Mutations in an antibody Fv designed against a DUF982 protein

The target was a DUF982 domain-containing protein from the Rhizobium/Agrobacterium group. Its site was mostly helical, combining alanine, leucine and methionine side chains with several charged residues and a loop tyrosine.

Target sequence: MTTSELKVAVRPLHVEIDGVGRYRQVFSVDDLAALLLGGGWPQSAKADPAFHRALATSLDAMELYIDPETAREAFVRAAHAAGMHVLPDDMAEMRKAG

Starting Fv: VH: EVQLVESGGGLVQPGGSLRLSCAASGFTFSSYHMSWVRQAPGKGLEWVSVIKNDGRTAYADSVKGRFTISRHNSKNTLYLQMNSLRAEDTAVYYCARLILSSSVWGQGTTVTVSS VL: DIVMTQSPSFLSASVGDRVTITCRASQGIRFFLAWYQQKPGKAPKLLIYAAKVLQSGVPSRFSGSGSGTEFTLTISSLQPEDFATYYCQQTYDSSSRTFGQGTKLEIK

Predicted structure:
């Protein structure tokens, strides 16, 4: 993989990583990996097995070894373990709360 | 269990040819890029070639035009055809599945190019 | 091809020492860097991927850092089993996954 001229798409999501109620949009598995490895991901959450699975699956999906949806599902679980909401995935539960 | 087993190494004269094989098991072979990496006696690791899961290939400059990587997906087998061999091609040749989050290596097969 | 340059090429150290090995890429490779350990007569073993993530089963005394063009492998307290040769590998270019020249770590 050269510096990807084409990024592997993932079903879009917004993750609450920029503060309470503040979301960042994700379009690709590259975006997933960048967020997991970036300074914005809570350091305490990086010990959770969900973090490691999300990162490994995001990297594997970059070369289409696995379905990008698998990486997306693992990312959502890692975000939840880190205390972050994900849209649209959490929409129904958030509507009940609010 | 993911396994890679190389074969086909041996002693060959300069200018000769040799074909290496790598039998893969324990994973969906056709889905992965596959690589050859070599190591000359007492020297470091040298990436040699890759064949991608879509069939595209690439080679290190030191072997371009002389070596051909190929795969037979239904036989789970990776190949390296080595032509116009030189003394500097003497090395242990590893078959490897090198992905971003893990790697799997064979035991290596030894190629000796000597008069 | 992306050239990977390791420093130092040879390192002599004692059990318990803190050891640092560096790797420089000839161009930016973001986090696409792996570290390998190799013992004589054995295939290389992946220690770290994505510059800083420990592979399963790798002791926590190993750590990786860096991004872009400069990367570091650190062993915080050297153990007898850590005497080996270490290689970095860029994984940025899937058509040319080149290695550094290696760092041989020997017992003092």
């Amino acid at each position: 993989m050269t510096t990807s001229e084409l990024k592997v798409a993932v079903r879009p999501l917004h993750v609450e990583i920029d503060g309470v109620g503040r979301y960042r949009q994700v379009f690709s598995v590259d975006d997933l990996a960048a967020l997991l490895l970036g300074g914005g991901w809570p350091q305490s959450a990086k010990a959770d097995p969900a973090f490691h699975r999300a990162l490994a699956t995001s990297l594997d999906a970059m070369e289409l070894y696995i379905d990008p949806e698998t990486a997306r599902e693992a990312f959502v679980r890692a975000a939840h373990a880190a205390g972050m909401h994900v849209l649209p995935d959490d929409m129904a539960e958030m509507r009940k709360a609010g | 269990e993911v396994q890679l087993v190389e074969s086909g190494g041996g002693l060959v004269q300069p200018g000769g040819s040799l074909r290496l094989s790598c039998a893969a098991s324990g994973f969906t072979f056709s889905s992965y890029h596959m690589s050859w990496v070599r190591q000359a006696p007492g020297k470091g690791l040298e990436w040699v070639s890759v064949i991608k899961n879509d069939g595209r290939t690439a080679y290190a400059d030191s072997v371009k035009g002389r070596f051909t990587i190929s795969r037979h997906n239904s036989k789970n087998t990776l190949y390296l055809q080595m032509n116009s061999l030189r003394a500097e091609d003497t090395a242990v040749y590893y078959c490897a599945r090198l992905i971003l989050s893990s790697s799997v290596w064979g035991q290596g097969t030894t190629v000796t190019v000597s008069s | 091809d992306i050239v990977m340059t390791q420093s130092p090429s040879f390192l002599s150290a004692s059990v318990g020492d803190r050891v640092t090995i560096t790797c420089r890429a000839s161009q930016g490779i973001r986090f696409f860097l792996a570290w390998y350990q190799q013992k004589p007569g054995k295939a290389p073993k992946l220690l770290i991927y994505a510059a800083k993530v420990l592979q399963s089963g790798v002791p926590s005394r190993f750590s990786g850092s860096g991004s872009g063009t400069e990367f570091t492998l650190t062993i915080s307290s050297l153990q007898p089993e850590d005497f080996a040769t270490y290689y970095c590998q860029q994984t940025y270019d899937s058509s040319s996954r080149t290695f550094g020249q290696g760092t041989k770590l020997e017992i003092k």

All structures and statements about binding here came from computation, not from experiment. The prefixes H: and L: mark the binder's heavy and light chains, and unprefixed residues belong to the target. Numbering is sequential along each chain. Each round mutated the template, the best design up to that point, and was compared with it.

Round 1 introduced L:V53W in CDR-L2, where the valine rested against Leu55. Predicted affinity decreased sharply. The complex could not be modelled with confidence, possibly because the much larger indole did not fit against this helix.

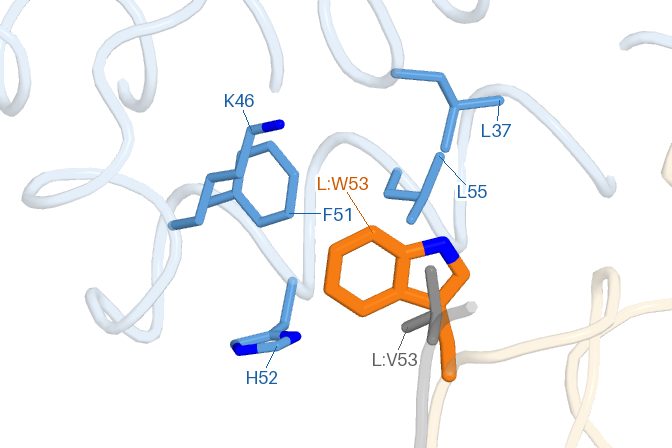
L:V53W near Leu37, Phe51 and Leu55, with the old side chain in gray, the new one in orange and target residues in blue. The close-ups each come from a single predicted structure, whose polar contacts are dashed; a bond that most other predictions lack is treated as absent in the text.

In round 2, L:F32Y added a hydroxyl to a CDR-L1 ring that contacted Met62. Predicted affinity decreased. The tyrosine retained that contact and formed a hydrogen bond to Asp30, which may not have repaid the cost of crowding or desolvation.

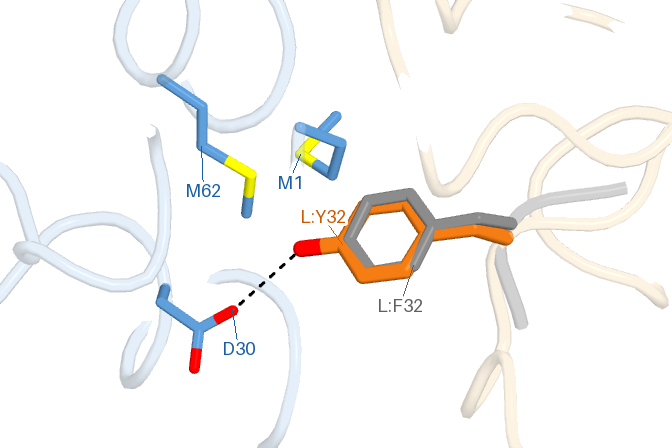
L:F32Y beside Met1, Asp30 and Met62.

Round 3 combined H:L100I + L:S94D + L:R97S. H:Leu100 in CDR-H3 lay against Leu59 and Met62, while in CDR-L3, L:Ser94 shared a backbone hydrogen bond with Met1 and L:Arg97 formed a salt bridge with Glu63. A large decrease in predicted affinity followed. No reliable binding geometry emerged, and the effects of altered branching and charge could not be separated.

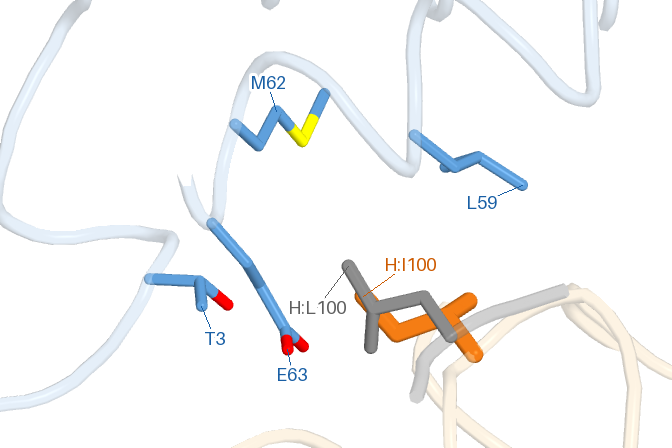
H:L100I with Leu59, Met62 and Glu63.

Round 4 tested H:Y32F + L:Y49H + L:Y92Q. H:Tyr32 in CDR-H1 contacted Tyr65, the framework residue L:Tyr49 covered Leu55 and Leu59, and L:Tyr92 grazed Thr2 and Thr3. The combination decreased predicted affinity. H:Phe32 still met Tyr65 and L:Phe31 gained contacts with Ala33 and Ala34, but L:Gln92 had no lasting partner and L:His49 only brushed Leu59. Poorer coverage of the two leucines by a smaller, more polar ring was a plausible cause.

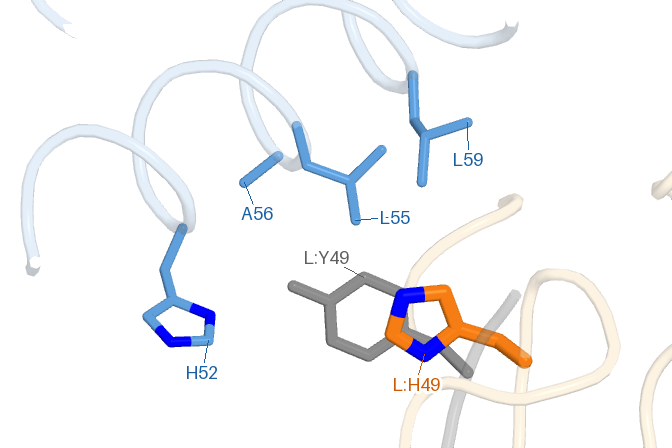
L:Y49H facing Leu55, Ala56 and Leu59.

Round 5, H:L100V + L:F32W + L:V53M, changed the residues touching Leu59 and Met62, Met62 alone, and Leu55, respectively. Predicted affinity decreased greatly, and the binder's placement became uncertain. All three replacements were hydrophobic, suggesting a problem of size or shape.

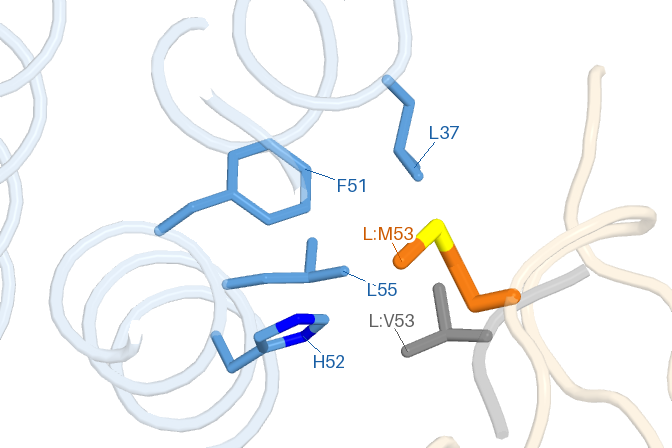
L:V53M near Leu37, Phe51, His52 and Leu55.

In round 6, H:S31A replaced a CDR-H1 serine that skimmed Tyr65. Predicted affinity was essentially unchanged, and the template was retained. The alanine made only glancing contact with Leu64 and Tyr65, consistent with a peripheral position.

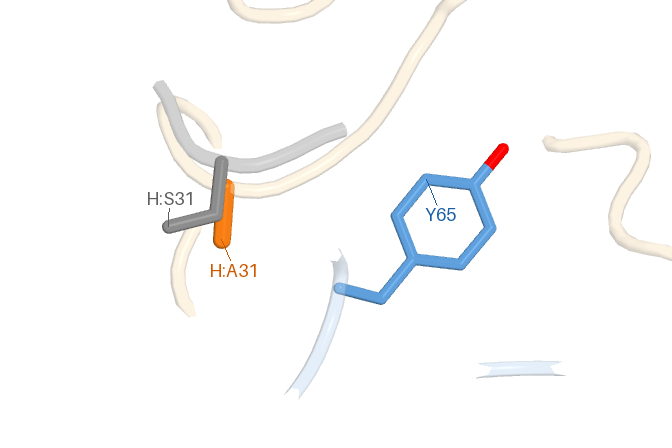
H:S31A next to Tyr65.

Round 7 applied H:S31L + H:Y32R + L:R97H to two neighbours of Tyr65 and the arginine paired with Glu63. The result was a steep decrease in predicted affinity. Without a dependable model of the complex, lost aromatic packing and lost charge pairing remained only possible explanations.

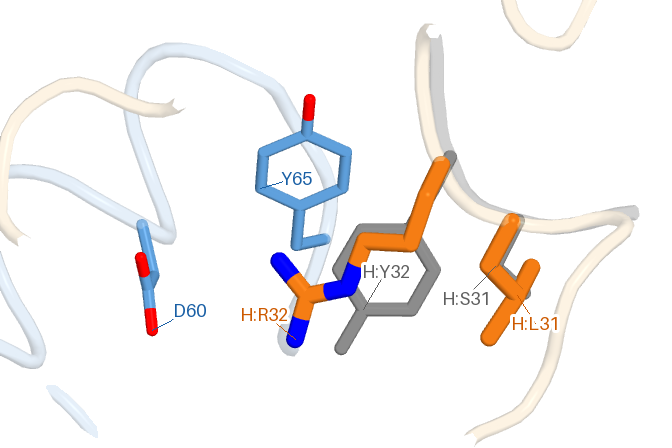
H:S31L + H:Y32R with Asp60 and Tyr65.

Round 8 made L:D93Y in CDR-L3, where the aspartate lightly touched Met1 and Thr2. Predicted affinity held about level, so the mutation was not kept. The tyrosine packed against both residues and further contacts formed with Thr3 and Ser4, while H:Leu100 left Met62. Contacts with a probably flexible terminus may have been worth little, or were offset by that loss.

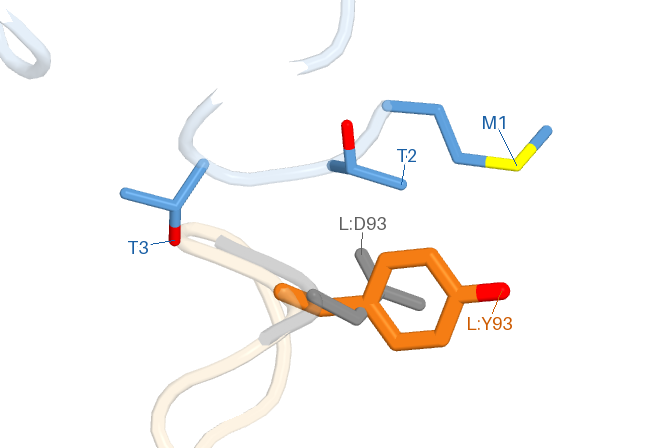
L:D93Y alongside Met1, Thr2 and Thr3.

Round 9 comprised H:L100S + L:Y49F + L:Y92F, at residues that respectively contacted Leu59 and Met62, covered Leu55 and Leu59, and grazed Thr2 and Thr3. Predicted affinity scarcely moved, and the template stayed. L:Phe49 covered both leucines, H:Ser100 kept only Leu59, and L:Phe92 had no persistent contact. The salt bridge from L:Arg97 to Glu63 also disappeared. Unless the changes compensated for one another, neither that bridge nor the L:Tyr49 hydroxyl was essential.

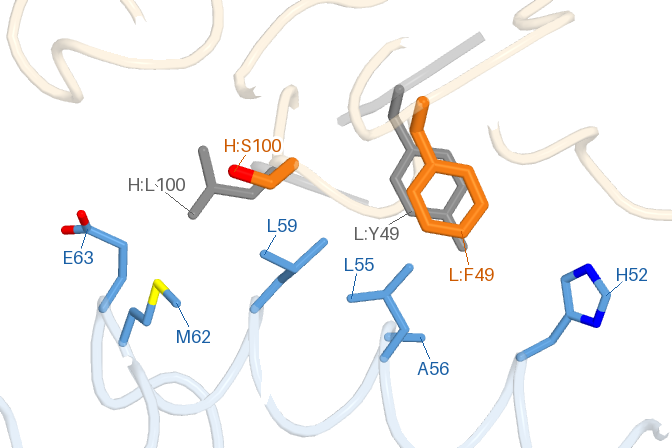
H:L100S + L:Y49F with Leu55, Leu59, Met62 and Glu63.

In round 10, L:R30S replaced the CDR-L1 arginine that formed a salt bridge with Asp30. This single mutation greatly decreased predicted affinity. The short, neutral serine made no stable contact, suggesting that this template depended on a long, positive side chain reaching the acidic edge of the site.

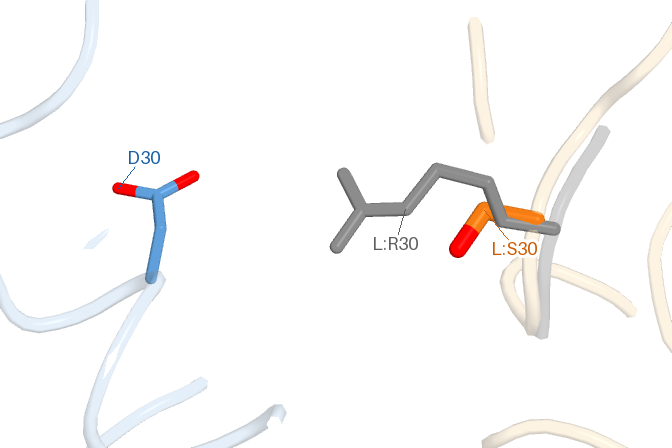
L:R30S opposite Asp30.

Round 11 introduced H:I99R in CDR-H3, where the isoleucine leaned on Tyr65. Predicted affinity increased, and this variant became the template. The arginine preserved the Tyr65 contact and formed a salt bridge with Asp60. H:Ser101 lost its hydrogen bond to Asp60, while the H:Leu100 backbone gained one to Glu63. Arginine probably suited the position because its aliphatic stem could pack while its charged tip reached the acid.

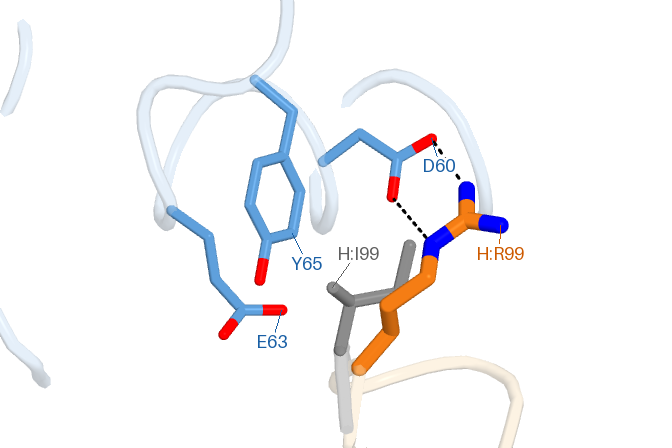
H:I99R among Asp60, Glu63 and Tyr65.

Round 12 tested H:R56G + H:S101R + L:K52Q. H:Arg56 in CDR-H2 had no regular target contact, and H:Ser101 brushed Ala56, Leu59 and Asp60. L:Lys52 lay against Leu37 and hydrogen bonded to its backbone, but sat near the similarly charged Lys46. Predicted affinity increased, and all three mutations were carried forward.

H:Arg101 packed against Ala56 and Asp60 and gave the latter a second salt bridge. L:Gln52 kept both Leu37 interactions without the charge conflict, and H:Gly56 remained out of contact. Elsewhere, H:His33 hydrogen bonded to the Glu63 backbone and L:Phe31 reached Ala33 and Ala34, although L:Arg30 lost its bridge to Asp30. Better charge complementarity was a likely reason for the gain, but no mutation was tested alone.

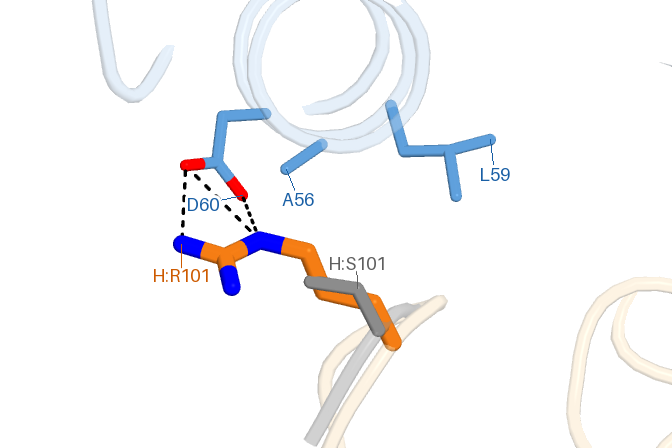
H:S101R beside Ala56, Leu59 and Asp60.

Round 13 examined H:Y32F by itself, at the tyrosine resting on Tyr65. There was no appreciable change in predicted affinity, and the tyrosine stayed. Phenylalanine made the same contact, implying that the hydroxyl mattered little and that the decrease in round 4 probably arose in the light chain.

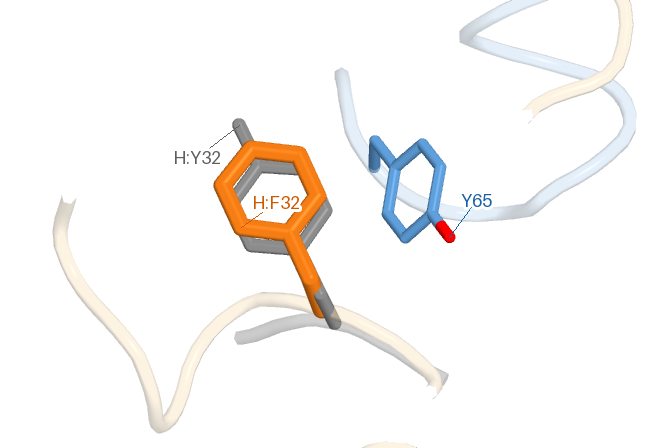
H:Y32F against Tyr65.

In round 14, H:L100K replaced a leucine that now contacted Leu59, Met62 and Glu63, with a backbone hydrogen bond to Glu63. Predicted affinity decreased. Lysine preserved all these interactions, and L:Arg30 gained a hydrogen bond to the Asp30 backbone, so the contacts did not explain the result. Partial burial of a charge may have been costly.

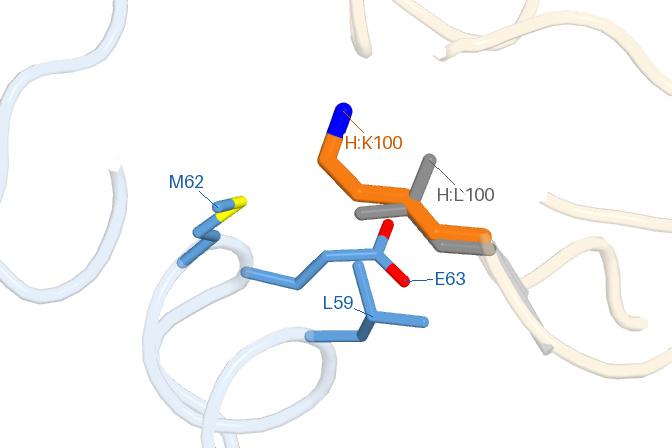
H:L100K among Leu59, Met62 and Glu63.

Round 15 made L:F32S, at the phenylalanine touching Met62. An increase in predicted affinity made this the new template. The serine had no sustained target contact, so no new interaction accounted for the gain. Given the decreases with tyrosine and, in combination, tryptophan, a large ring may have crowded this position.

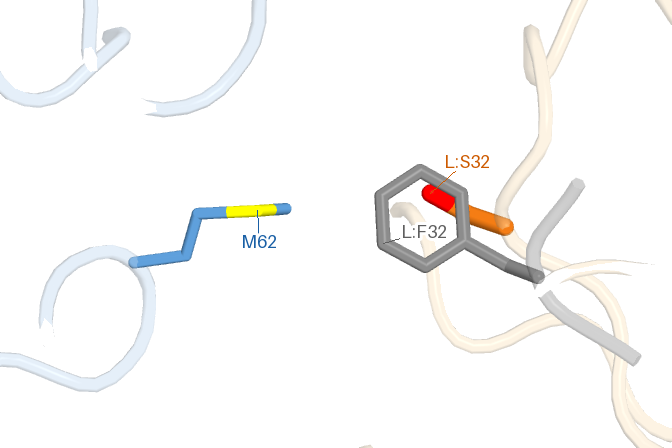
L:F32S near Met62.

Round 16 combined H:S31D + H:L100F + L:F31L. H:Ser31 skimmed Tyr65, H:Leu100 contacted Leu59, Met62 and Glu63, and L:Phe31 spanned Ala33, Ala34, Leu37 and Met62. Predicted affinity decreased markedly. Both heavy-chain positions kept their contacts, but L:Leu31 reached only Leu37. The hydrogen bond from L:Gln52 to Leu37 and the bridge from L:Arg97 to Glu63 were also lost. Removing the broad ring of L:Phe31 probably contributed, although its effect was not isolated.

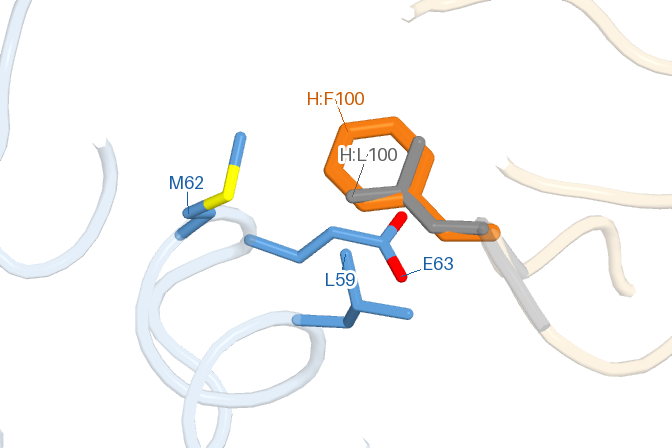
H:L100F facing Leu59, Met62 and Glu63.

Round 17, H:Y32D + H:L100P + L:F31I, altered the ring on Tyr65, the leucine on Leu59, Met62 and Glu63, and the phenylalanine on the patch around Leu37. The decrease in predicted affinity was large. H:Asp32 touched and hydrogen bonded to Tyr65, and L:Ala50 gained Leu59, but L:Ile31 held only Leu37. H:Pro100 met Leu59, Glu63 and Tyr65 but lost Met62 and the backbone hydrogen bond, while H:Arg99 lost its bridge to Asp60. Reduced hydrophobic coverage and a loop reshaped by proline could both have contributed.

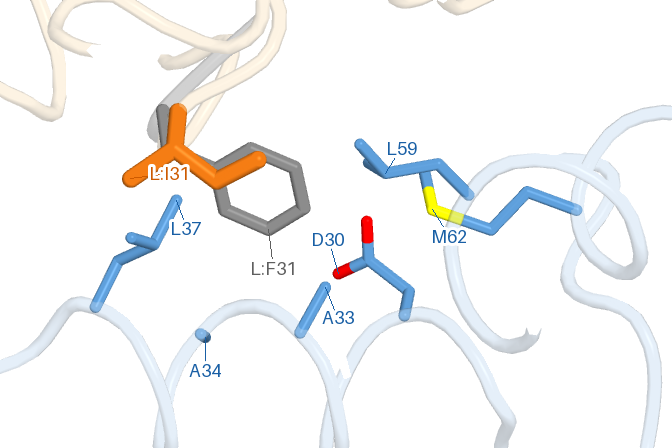
L:F31I with Ala33, Ala34, Leu37 and Met62.

The best design was the template from round 15, carrying H:R56G + H:I99R + H:S101R + L:F32S + L:K52Q. Its predicted affinity was far higher than that of the starting Fv, and its interface was modelled with confidence.

Final Fv: VH: EVQLVESGGGLVQPGGSLRLSCAASGFTFSSYHMSWVRQAPGKGLEWVSVIKNDGGTAYADSVKGRFTISRHNSKNTLYLQMNSLRAEDTAVYYCARLRLRSSVWGQGTTVTVSS VL: DIVMTQSPSFLSASVGDRVTITCRASQGIRFSLAWYQQKPGKAPKLLIYAAQVLQSGVPSRFSGSGSGTEFTLTISSLQPEDFATYYCQQTYDSSSRTFGQGTKLEIK

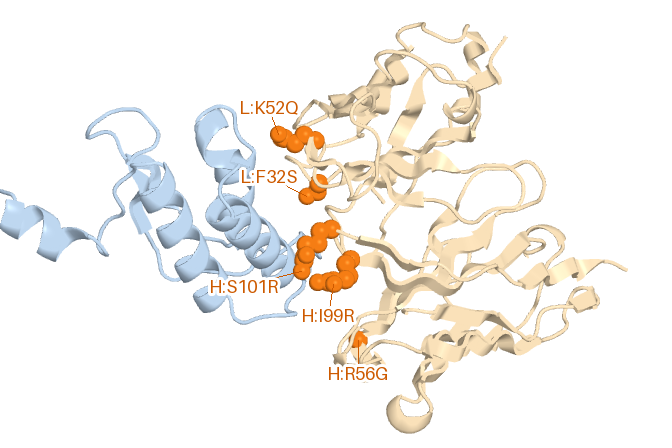
The final complex, with the target in pale blue, the binder in pale orange and side chains that differ from the start as orange spheres.

Overall, the predictions favored arginines facing the target's acids and nonpolar side chains covering its hydrophobic surface. In the final design, H:Arg99 and H:Arg101 converged on Asp60, L:Arg30 paired with Asp31 instead of Asp30, and L:Arg97 paired with Glu63, though the need for that last bridge was less clear. Aromatic rings suited L:31 over Ala33, Ala34, Leu37 and Met62, L:49 over Leu59, and H:32, which joined H:His33 at Tyr65. Leucine served at H:100, with serine tolerated in one combination. The preferred design also had a neutral hydrogen-bonding residue at L:52, near Lys46, and a small one at L:32.

The predictions argued against bulky rings at L:32 and L:53, lysine at H:100, and serine at L:30. Less directly, because the mutations came in groups, they also disfavored histidine at L:49, proline at H:100, and aliphatic replacements for L:Phe31.